Substitutions in an antibody Fv directed at a Xanthomonas response regulator

The binder, an antibody Fv, covered a largely helical surface of a Xanthomonas response regulator, where nonpolar side chains lay beside acidic and basic ones. All structures and changes in binding were computed, and none was checked by measurement.

Target, possibly a single domain: GVRVQLVDDDQDSREAVMQFLMLAGAQVQAAGSVDAAEHCLANAHFDVLVSDIAMPLRDGYDLIRTVRSGGADLPRHIPAVALTAYVREEDRDRAVVAGFDAHMGKPVEPPGLVDLIERLILPTRAVRAAVE

Starting design: VH: QVQLVQSGAEVKKPGASVKVSCKASGYTFANYLINWVRQAPGQGLEWMGWILPAFSYANYAQKVQGRVTMTADTSTSTAYMDLRSLRSDDTAVYYCARQRFGFRFLKKRAMDVWGQGTTVTVSS VL: DIVMTQTPLSLSVTPGQPASISCKSSQSLLHGGVYTLLYWYLQKPGQPPQLLIYEVSNRFSGVPDRFSGSGSGTDFTLKISRVEAEDVGIYYCMQNLHYLSTFGQGTKVEIK

Predicted starting complex, target first:
């Protein structure tokens, strides 16, 4: 299955997203803060990071910058999706500059997030890329 | 014995509404999409949308958006399609079809089981 | 929406002869660099559609090996090596990129 690190400070949103990812067949670790997420990322393997941007104290940009900087225990190259209420072009550019691979507007649509995660973790790899 | 059994034929006047049911058995209903596909007489298949019953989350084809509501009752394993403001060109056979939802590393996203179809006739 | 265009729209085939149906999509159906989300269905007279081929070339359970699918990118083909009487019906290609399905117009296959 797909192992997801989900980061969202809003308990209701976090639970809703976690449940539909689990329905889709993911194993989900949820964190309510950047500090908690960094701890989880340093201590377990994940295939993808899905993080809200707007969070108190330290935000999603802080999280991804720390991850991409490559602390000894953090997965520097983990595919990462930003969740944001702001869907303007400049918000996308900020997410990419900060180190996210993709972004998605809130409220999250279940099939859209599943497809996006698949596109990020199904690289042009072993099955298809090696054949071509 | 995966089955989708649909409600019986309906005759409606323009402006009315119709609600078609699709009862599932033999699998975990909440975890699969239920698609609705219609076919006007002598015409091809037209996808109308689907519902994900576990979350009552639906997605509709642009052509019917605003006139259709898809719902599900997980306690009875039944999906519903409600089409409002009926017009004569809504005359069709309406099918429900299940489809897997989830990550596709090992799975196929086909509509693998179909209901028998429900004929809806809209005439003045 | 992704437009699916089938050719021909009708085929009249002598029993035992081959048949070939083309399906073209308005954009690539490749998902995640790995899966091509193209499907073929057969609707026999008076019946609901039934799955024939999934993900371009894979025969669904119970489908005879005289049916084969091929193609990539935006161009796809269904072949029937020797058409039999039970193969009569309307054949549809379908794409499912983004969980937003669209069907081709259908190709009616008849014997004669």
């Amino acid at each position: 299955g797909v192992r997801v690190q989900l980061v969202d400070d809003d308990q209701d949103s976090r639970e809703a997203v976690m449940q539909f990812l689990m329905l889709a067949g993911a194993q989900v670790q949820a964190a309510g803060s950047v500090d908690a997420a960094e701890h989880c990322l340093a201590n377990a393997h994940f295939d993808v990071l899905v993080s809200d941007i707007a969070m108190p104290l330290r935000d999603g940009y802080d999280l991804i910058r720390t991850v991409r900087s490559g602390g000894a225990d953090l997965p520097r190259h983990i595919p990462a999706v930003a969740l944001t209420a702001y869907v303007r072009e400049e918000d996308r550019d900020r997410a990419v500059v900060a180190g996210f691979d993709a972004h998605m507007g809130k409220p999250v649509e279940p099939p859209g997030l599943v497809d996006l995660i698949e596109r990020l973790i199904l690289p042009t790899r072993a099955v298809r890329a090696a054949v071509e | 014995q995966v089955q989708l059994v649909q409600s019986g034929a309906e005759v409606k006047k323009p402006g009315a509404s119709v609600k078609v049911s699709c009862k599932a058995s033999g699998y975990t209903f909440a975890n699969y999409l239920i698609n609705w596909v219609r076919q006007a007489p002598g015409q091809g298949l037209e996808w109308m949308g689907w519902i994900l019953p576990a979350f009552s989350y639906a997605n509709y084809a642009q052509k019917v958006q605003g006139r259709v509501t898809m719902t599900a009752d997980t306690s009875t394993s039944t999906a519903y399609m409600d089409l409002r403001s009926l017009r004569s060109d809504d005359t069709a056979v309406y099918y429900c079809a299940r489809q897997r939802f989830g990550f596709r590393f090992l799975k196929k996203r086909a509509m693998d089981v179909w209901g028998q179809g429900t004929t809806v006739t809209v005439s003045s | 929406d992704i437009v699916m265009t089938q050719t021909p729209l009708s085929l009249s085939v002598t029993p035992g002869q081959p048949a070939s149906i083309s399906c073209k999509s308005s954009q690539s159906l490749l998902h995640g660099g790995v899966y091509t989300l193209l499907y073929w269905y057969l609707q026999k007279p008076g019946q609901p559609p039934q799955l024939l081929i999934y993900e371009v070339s894979n025969r669904f359970s119970g489908v005879p090996d005289r049916f084969s699918g091929s193609g990539s990118g935006t161009d796809f083909t269904l072949k029937i090596s020797r058409v039999e009487a039970e193969d009569v019906g309307i054949y549809y290609c379908m794409q499912n990129l983004h969980y937003l399905s669209t069907f081709g117009q259908g190709t009616k296959v008849e014997i004669k």

Numbering is sequential along each chain. Binder residues are marked VH or VL, and unmarked residues belong to the target. The starting design was the first running best.

Trial 1 combined VH R104Q in CDR-H3 with VL V34F in CDR-L1. The arginine made a backbone hydrogen bond to Glu118, and the valine touched Leu122. The variant scored about level with the running best, which was retained. Glutamine kept the bond, which apparently did not require arginine, and phenylalanine also reached Pro123 and Ala126, with no net benefit.

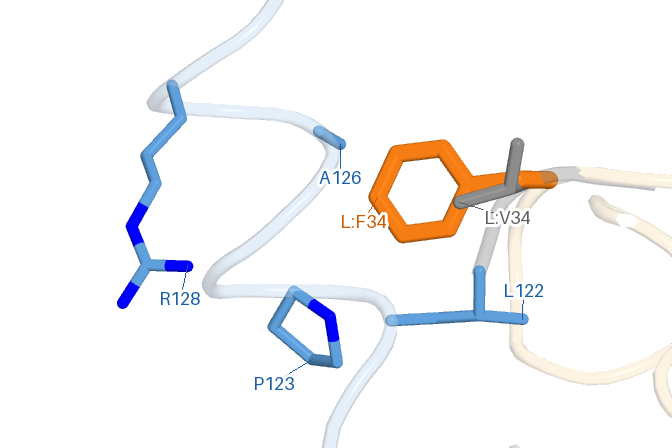
VL V34F near Leu122, Pro123 and Ala126, with the old side chain gray, the new one orange and target residues blue. Each close-up shows one of several predicted models, with close polar atoms joined by dashes; the discussion ignores those that don't recur across predictions.

Trial 2 introduced VH L52R in CDR-H2, where leucine rested against Leu23, and VH F105L, at a CDR-H3 position without consistent contact. The pair was predicted to diminish binding sharply and was dropped. The complex could not be modelled reliably, although a charge beside nonpolar Leu23 was a plausible liability.

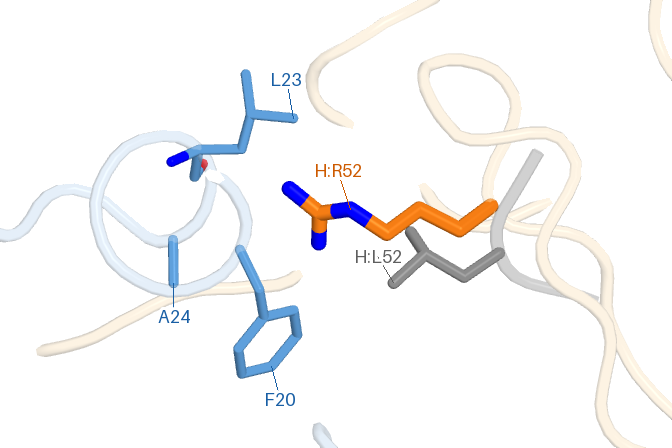
VH L52R with Phe20, Leu23 and Ala24.

Trial 3 replaced two tyrosines through VL Y35I and VL Y99F. The first, in CDR-L1, touched Leu122, and the second, in CDR-L3, touched Pro111 and Asp115. This design outperformed the running best in silico and replaced it. Both positions kept their partners, and VL Phe99 added Val114, perhaps because a ring without a hydroxyl suited that nonpolar patch. VH Arg104 gained salt bridges to Asp115 and Glu118, while VH Arg109 lost its bridge to Asp115. Neither substitution was tested alone.

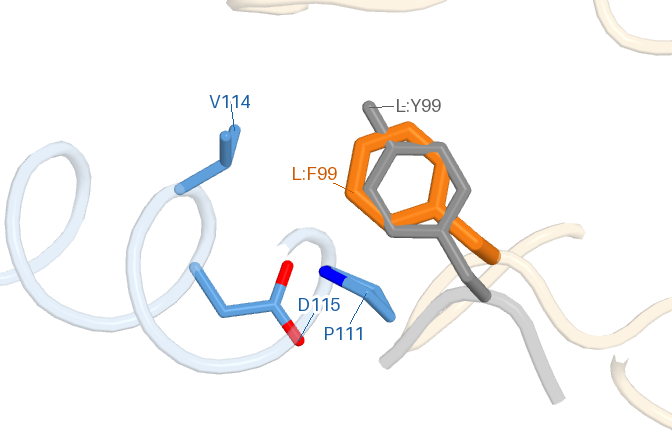
VL Y99F beside Pro111, Val114 and Asp115.

Trial 4 paired VH F55G with VL G32L. The CDR-H2 phenylalanine lay against Gln19, Phe20 and Leu23, while the CDR-L1 glycine only grazed Arg119, Leu122 and Pro123. The variant scored far below the running best. The leucine contacted Asp115 and Arg119, but VH Gly55 held nothing and VH Arg104 lost both salt bridges. Removing the ring probably cost more than the leucine supplied.

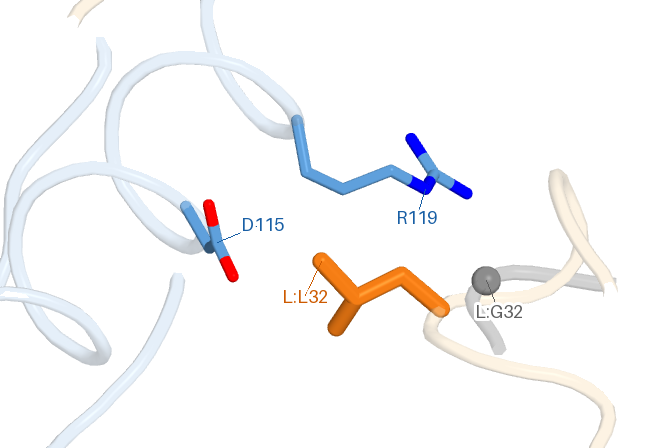
VL G32L near Asp115 and Arg119, with the old binder superimposed on the new pose.

In trial 5, VH N31Y in CDR-H1 and VH L52Q changed two residues that both touched Leu23. Binding was predicted to be much worse. Tyrosine kept the contact, glutamine lost it, and the salt bridge to Asp115 passed from VH Arg104 to VH Arg109. A polar amide was probably a poor partner for Leu23.

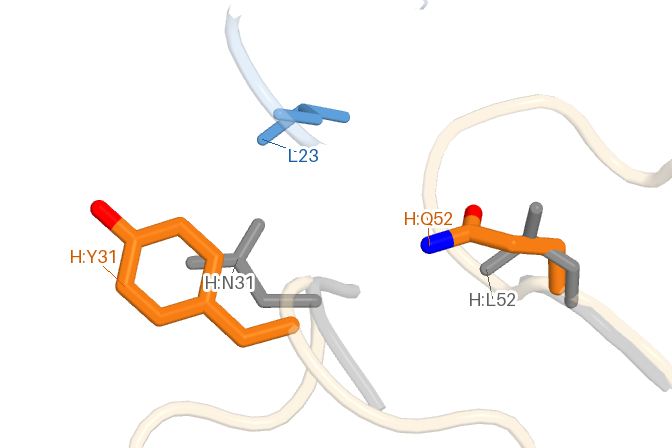
VH N31Y and VH L52Q around Leu23.

Trial 6 tested VH L106I and VL H31F. The CDR-H3 leucine brushed Ala24 and Gly25, and the CDR-L1 histidine touched Asp115 and hydrogen-bonded to Glu118. The variant underperformed in silico and was set aside. Isoleucine remained peripheral, while phenylalanine gave up the bond but spanned Asp115, Glu118, Arg119 and Leu122. Either the lost bond or the branched isoleucine could have been responsible.

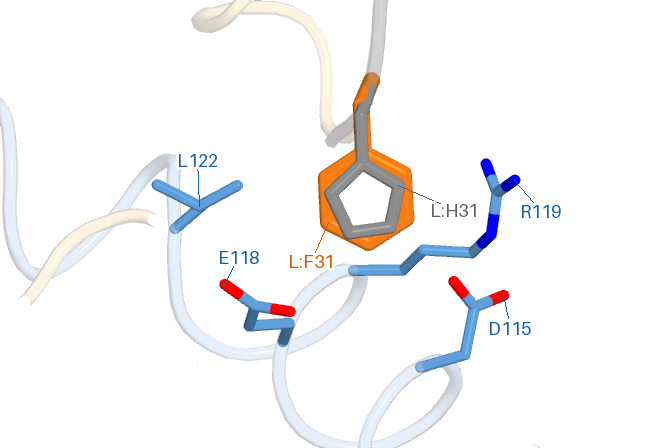
VL H31F among Asp115, Glu118, Arg119 and Leu122.

Trial 7 altered CDR-H2 with VH Y57K and VH N59V. The tyrosine covered Pro110 and Pro111, and the asparagine lightly touched Pro111. The substitutions were predicted to diminish binding. Lysine retained only Pro110, valine made no lasting contact, and the binder shifted. A flexible, charged chain probably matched the prolines less well than a flat ring.

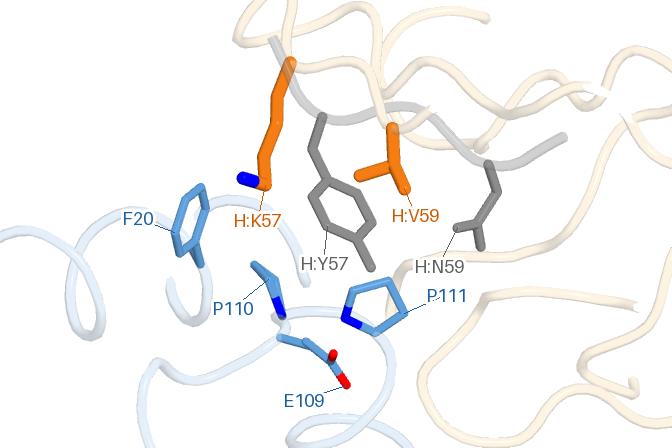
VH Y57K and VH N59V near Phe20, Glu109, Pro110 and Pro111.

Trial 8 combined VH F103R with VL H98Q. The CDR-H3 phenylalanine sat among Val2, Ala24, Gly25, Ala26, Val114, Ile117 and Glu118, with a backbone-to-backbone hydrogen bond to Ala24. The CDR-L3 histidine hydrogen-bonded to Asp115. The result scored far below the running best. No dependable pose emerged, but burying a charge in that mostly nonpolar pocket was the likelier cause.

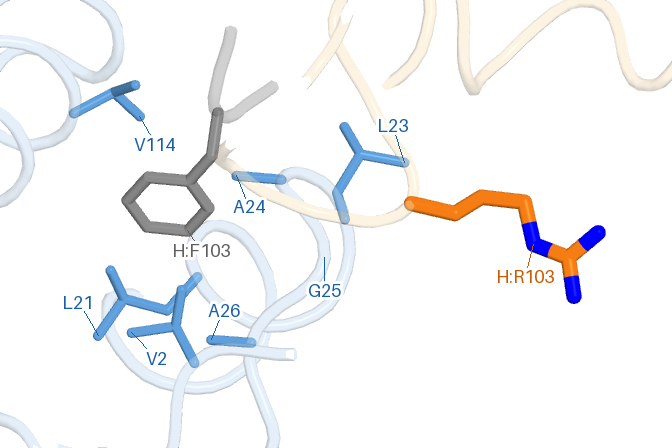
VH F103R with Val2, Leu21, Ala24 and Val114, the variant superimposed on the earlier design's pose.

Trial 9 made VH L52I, VH F103L and VL F99W, changing the residues against Leu23, in the pocket, and over Pro111, Val114 and Asp115, respectively. This design was predicted to bind worse. Isoleucine only skimmed Leu23, and leucine kept the backbone bond but lost side contacts with Ala24, Gly25 and Ala26. Tryptophan hydrogen-bonded to Asp115 but left Val114. Shape therefore seemed to matter as well as hydrophobicity.

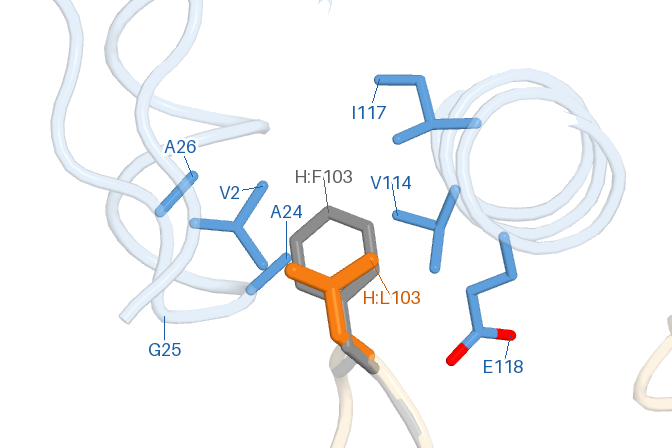
VH F103L among Val2, Ala24, Ala26, Val114 and Ile117.

Trial 10 joined VH F103L to VH F55Y and VH F105S. VH Phe103 filled the pocket, VH Phe55 covered Gln19, Phe20 and Leu23, and VH Phe105 by then touched Val2, Glu118, Ile121, Leu122 and Arg125. The variant underperformed by a wide margin in silico. Its placement was uncertain, though losing two neighboring rings plausibly removed much of the nonpolar contact made by CDR-H3.

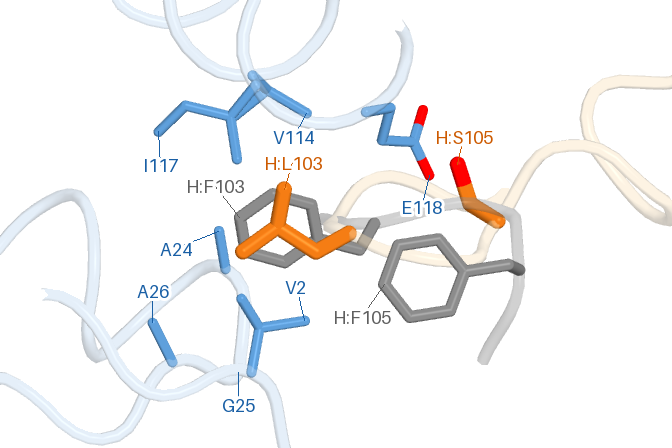
VH F103L and VH F105S with Val2, Ala24, Val114, Ile117 and Glu118.

Trial 11 introduced VL L37A, at a CDR-L1 position without regular target contact, and VL H98N, replacing the histidine bonded to Asp115. The pair was predicted to boost binding and became the running best. Alanine stayed clear of the target, and asparagine only grazed Asp115 and Arg119. VH Arg109 regained its salt bridge to Asp115 as VH Arg104 lost both of its own. These contacts did not readily explain the gain.

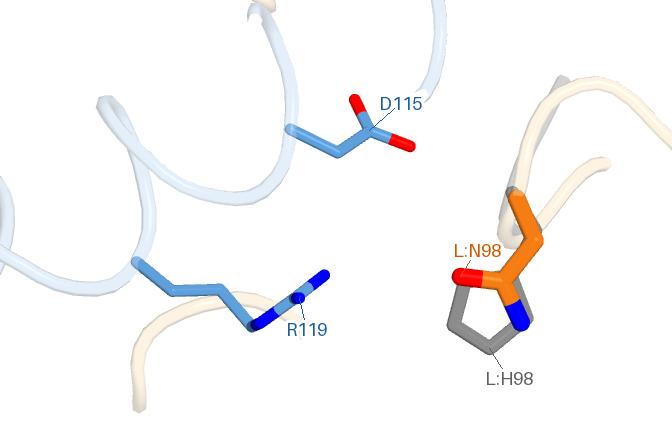
VL H98N near Asp115 and Arg119.

Trial 12 combined VH I34V in CDR-H1 and VH A110I in CDR-H3, both at noncontacting positions, with VL H31F. The histidine then touched Asp115, Glu118 and Arg119 and hydrogen-bonded to Glu118. The design scored above the running best, and all three substitutions were carried forward. Phenylalanine again traded the bond for contact with Leu122, while the VH positions remained off the target. Given trial 6, its value may have depended on context, or the VH substitutions may have helped by supporting the loops.

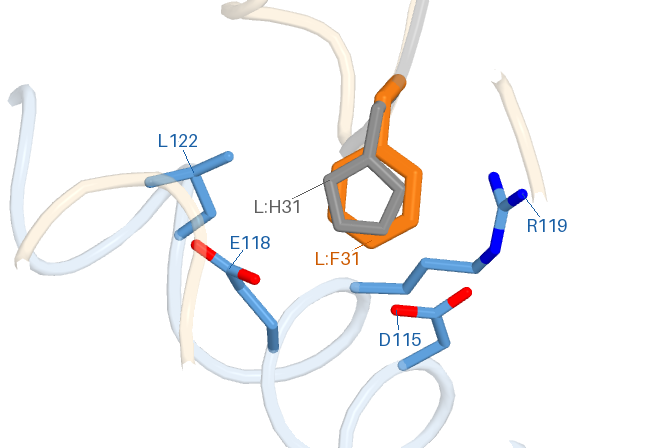
VL H31F against Asp115, Glu118, Arg119 and Leu122.

Trial 13 comprised VH F55Y, VH K107E and VL F31K. The phenylalanines covered the Phe20 patch and the stretch from Asp115 to Leu122, respectively, while the CDR-H3 lysine touched Ala24 and hydrogen-bonded to the Leu23 backbone. Much worse binding was predicted. Tyrosine added a hydrogen bond to the Phe20 backbone, and VL Lys31 formed a salt bridge with Asp115 but left Glu118 and Arg119. Glutamate, unable to donate the lysine's bond, lost contact. The new polar interactions apparently did not offset these losses.

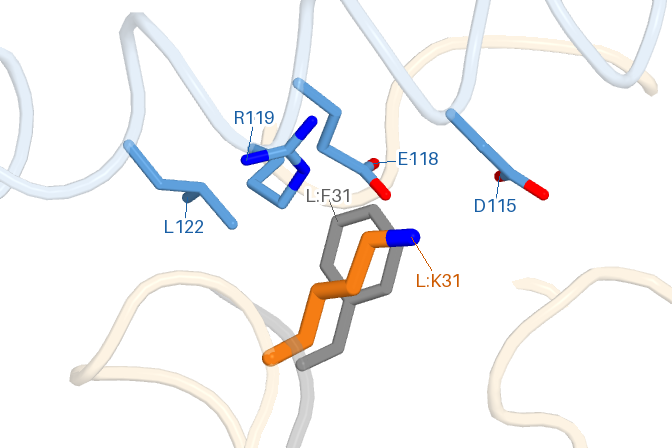
VL F31K with Asp115, Glu118, Arg119 and Leu122.

Trial 14 changed CDR-H3 through VH G102D and VH R109N. The glycine lay loosely against Ala24 and Val114, and the arginine formed salt bridges with Asp115 and Glu118. The variant scored far below the running best. Aspartate met Ala24, asparagine made only a hydrogen bond to Asp115, and the pose moved. Removing a positive charge and adding a negative one probably suited this acidic region poorly.

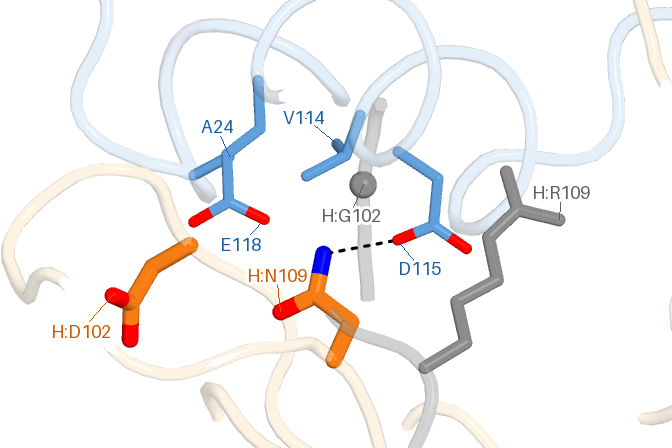
VH R109N and VH G102D near Ala24, Val114, Asp115 and Glu118, with the old binder superimposed on the new pose.

Trial 15 brought together VH Y57I, VL L30V and VL L97S. The tyrosine covered Pro110 and Pro111, VL Leu30 had no consistent partner, and VL Leu97 brushed Asp115 and Arg119. The set was predicted to diminish binding greatly and was discarded. None of the new residues held the target, and the binder shifted. As in trial 7, losing the ring over the prolines was a plausible cause.

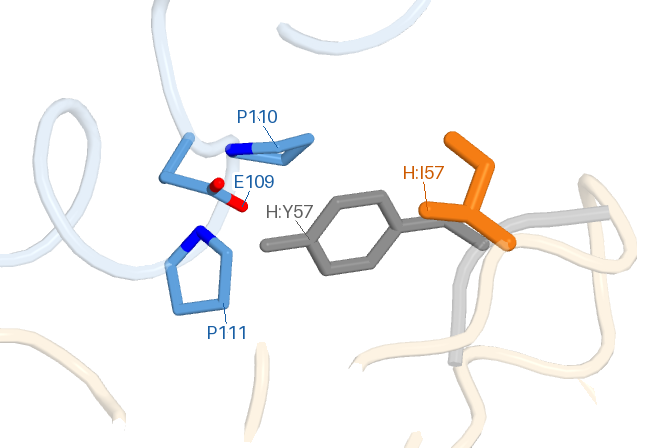
VH Y57I near Glu109, Pro110 and Pro111.

The best design overall came from trial 12 and carried VH I34V and A110I with VL H31F, Y35I, L37A, H98N and Y99F. It scored far above the starting design, and its interface was modelled with confidence.

Final design: VH: QVQLVQSGAEVKKPGASVKVSCKASGYTFANYLVNWVRQAPGQGLEWMGWILPAFSYANYAQKVQGRVTMTADTSTSTAYMDLRSLRSDDTAVYYCARQRFGFRFLKKRIMDVWGQGTTVTVSS VL: DIVMTQTPLSLSVTPGQPASISCKSSQSLLFGGVITALYWYLQKPGQPPQLLIYEVSNRFSGVPDRFSGSGSGTDFTLKISRVEAEDVGIYYCMQNLNFLSTFGQGTKVEIK

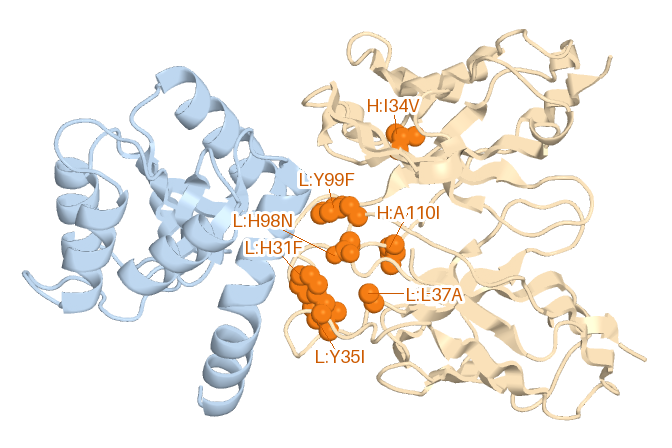
The final complex, with the target pale blue, the binder pale orange and side chains that differ from the start as orange spheres.

Because substitutions were always tested in groups, preferences at single positions remained inferences. The predictions favored an interface carried by aromatic rings: VH Phe103 in the pocket lined by Val2, Ala24, Val114 and Ile117, VH Phe105 beside Ile121 and Leu122, VH Phe55 on Phe20 and Leu23, and VH Tyr57 over Pro110 and Pro111. VH Leu52 and the unvaried VH Phe101 added nonpolar cover for Leu23. In VL, the favored design placed Phe99 at Pro111, and Ile35 and, less certainly, Phe31 at Leu122.

The predictions also favored keeping positive charge at VH Arg109, opposite Asp115 and Glu118, and a hydrogen bond donor at VH Lys107, facing the Leu23 backbone. They disfavored shrinking the central rings, placing polar or charged side chains at VH positions 52 and 103, and adding acidic residues to CDR-H3.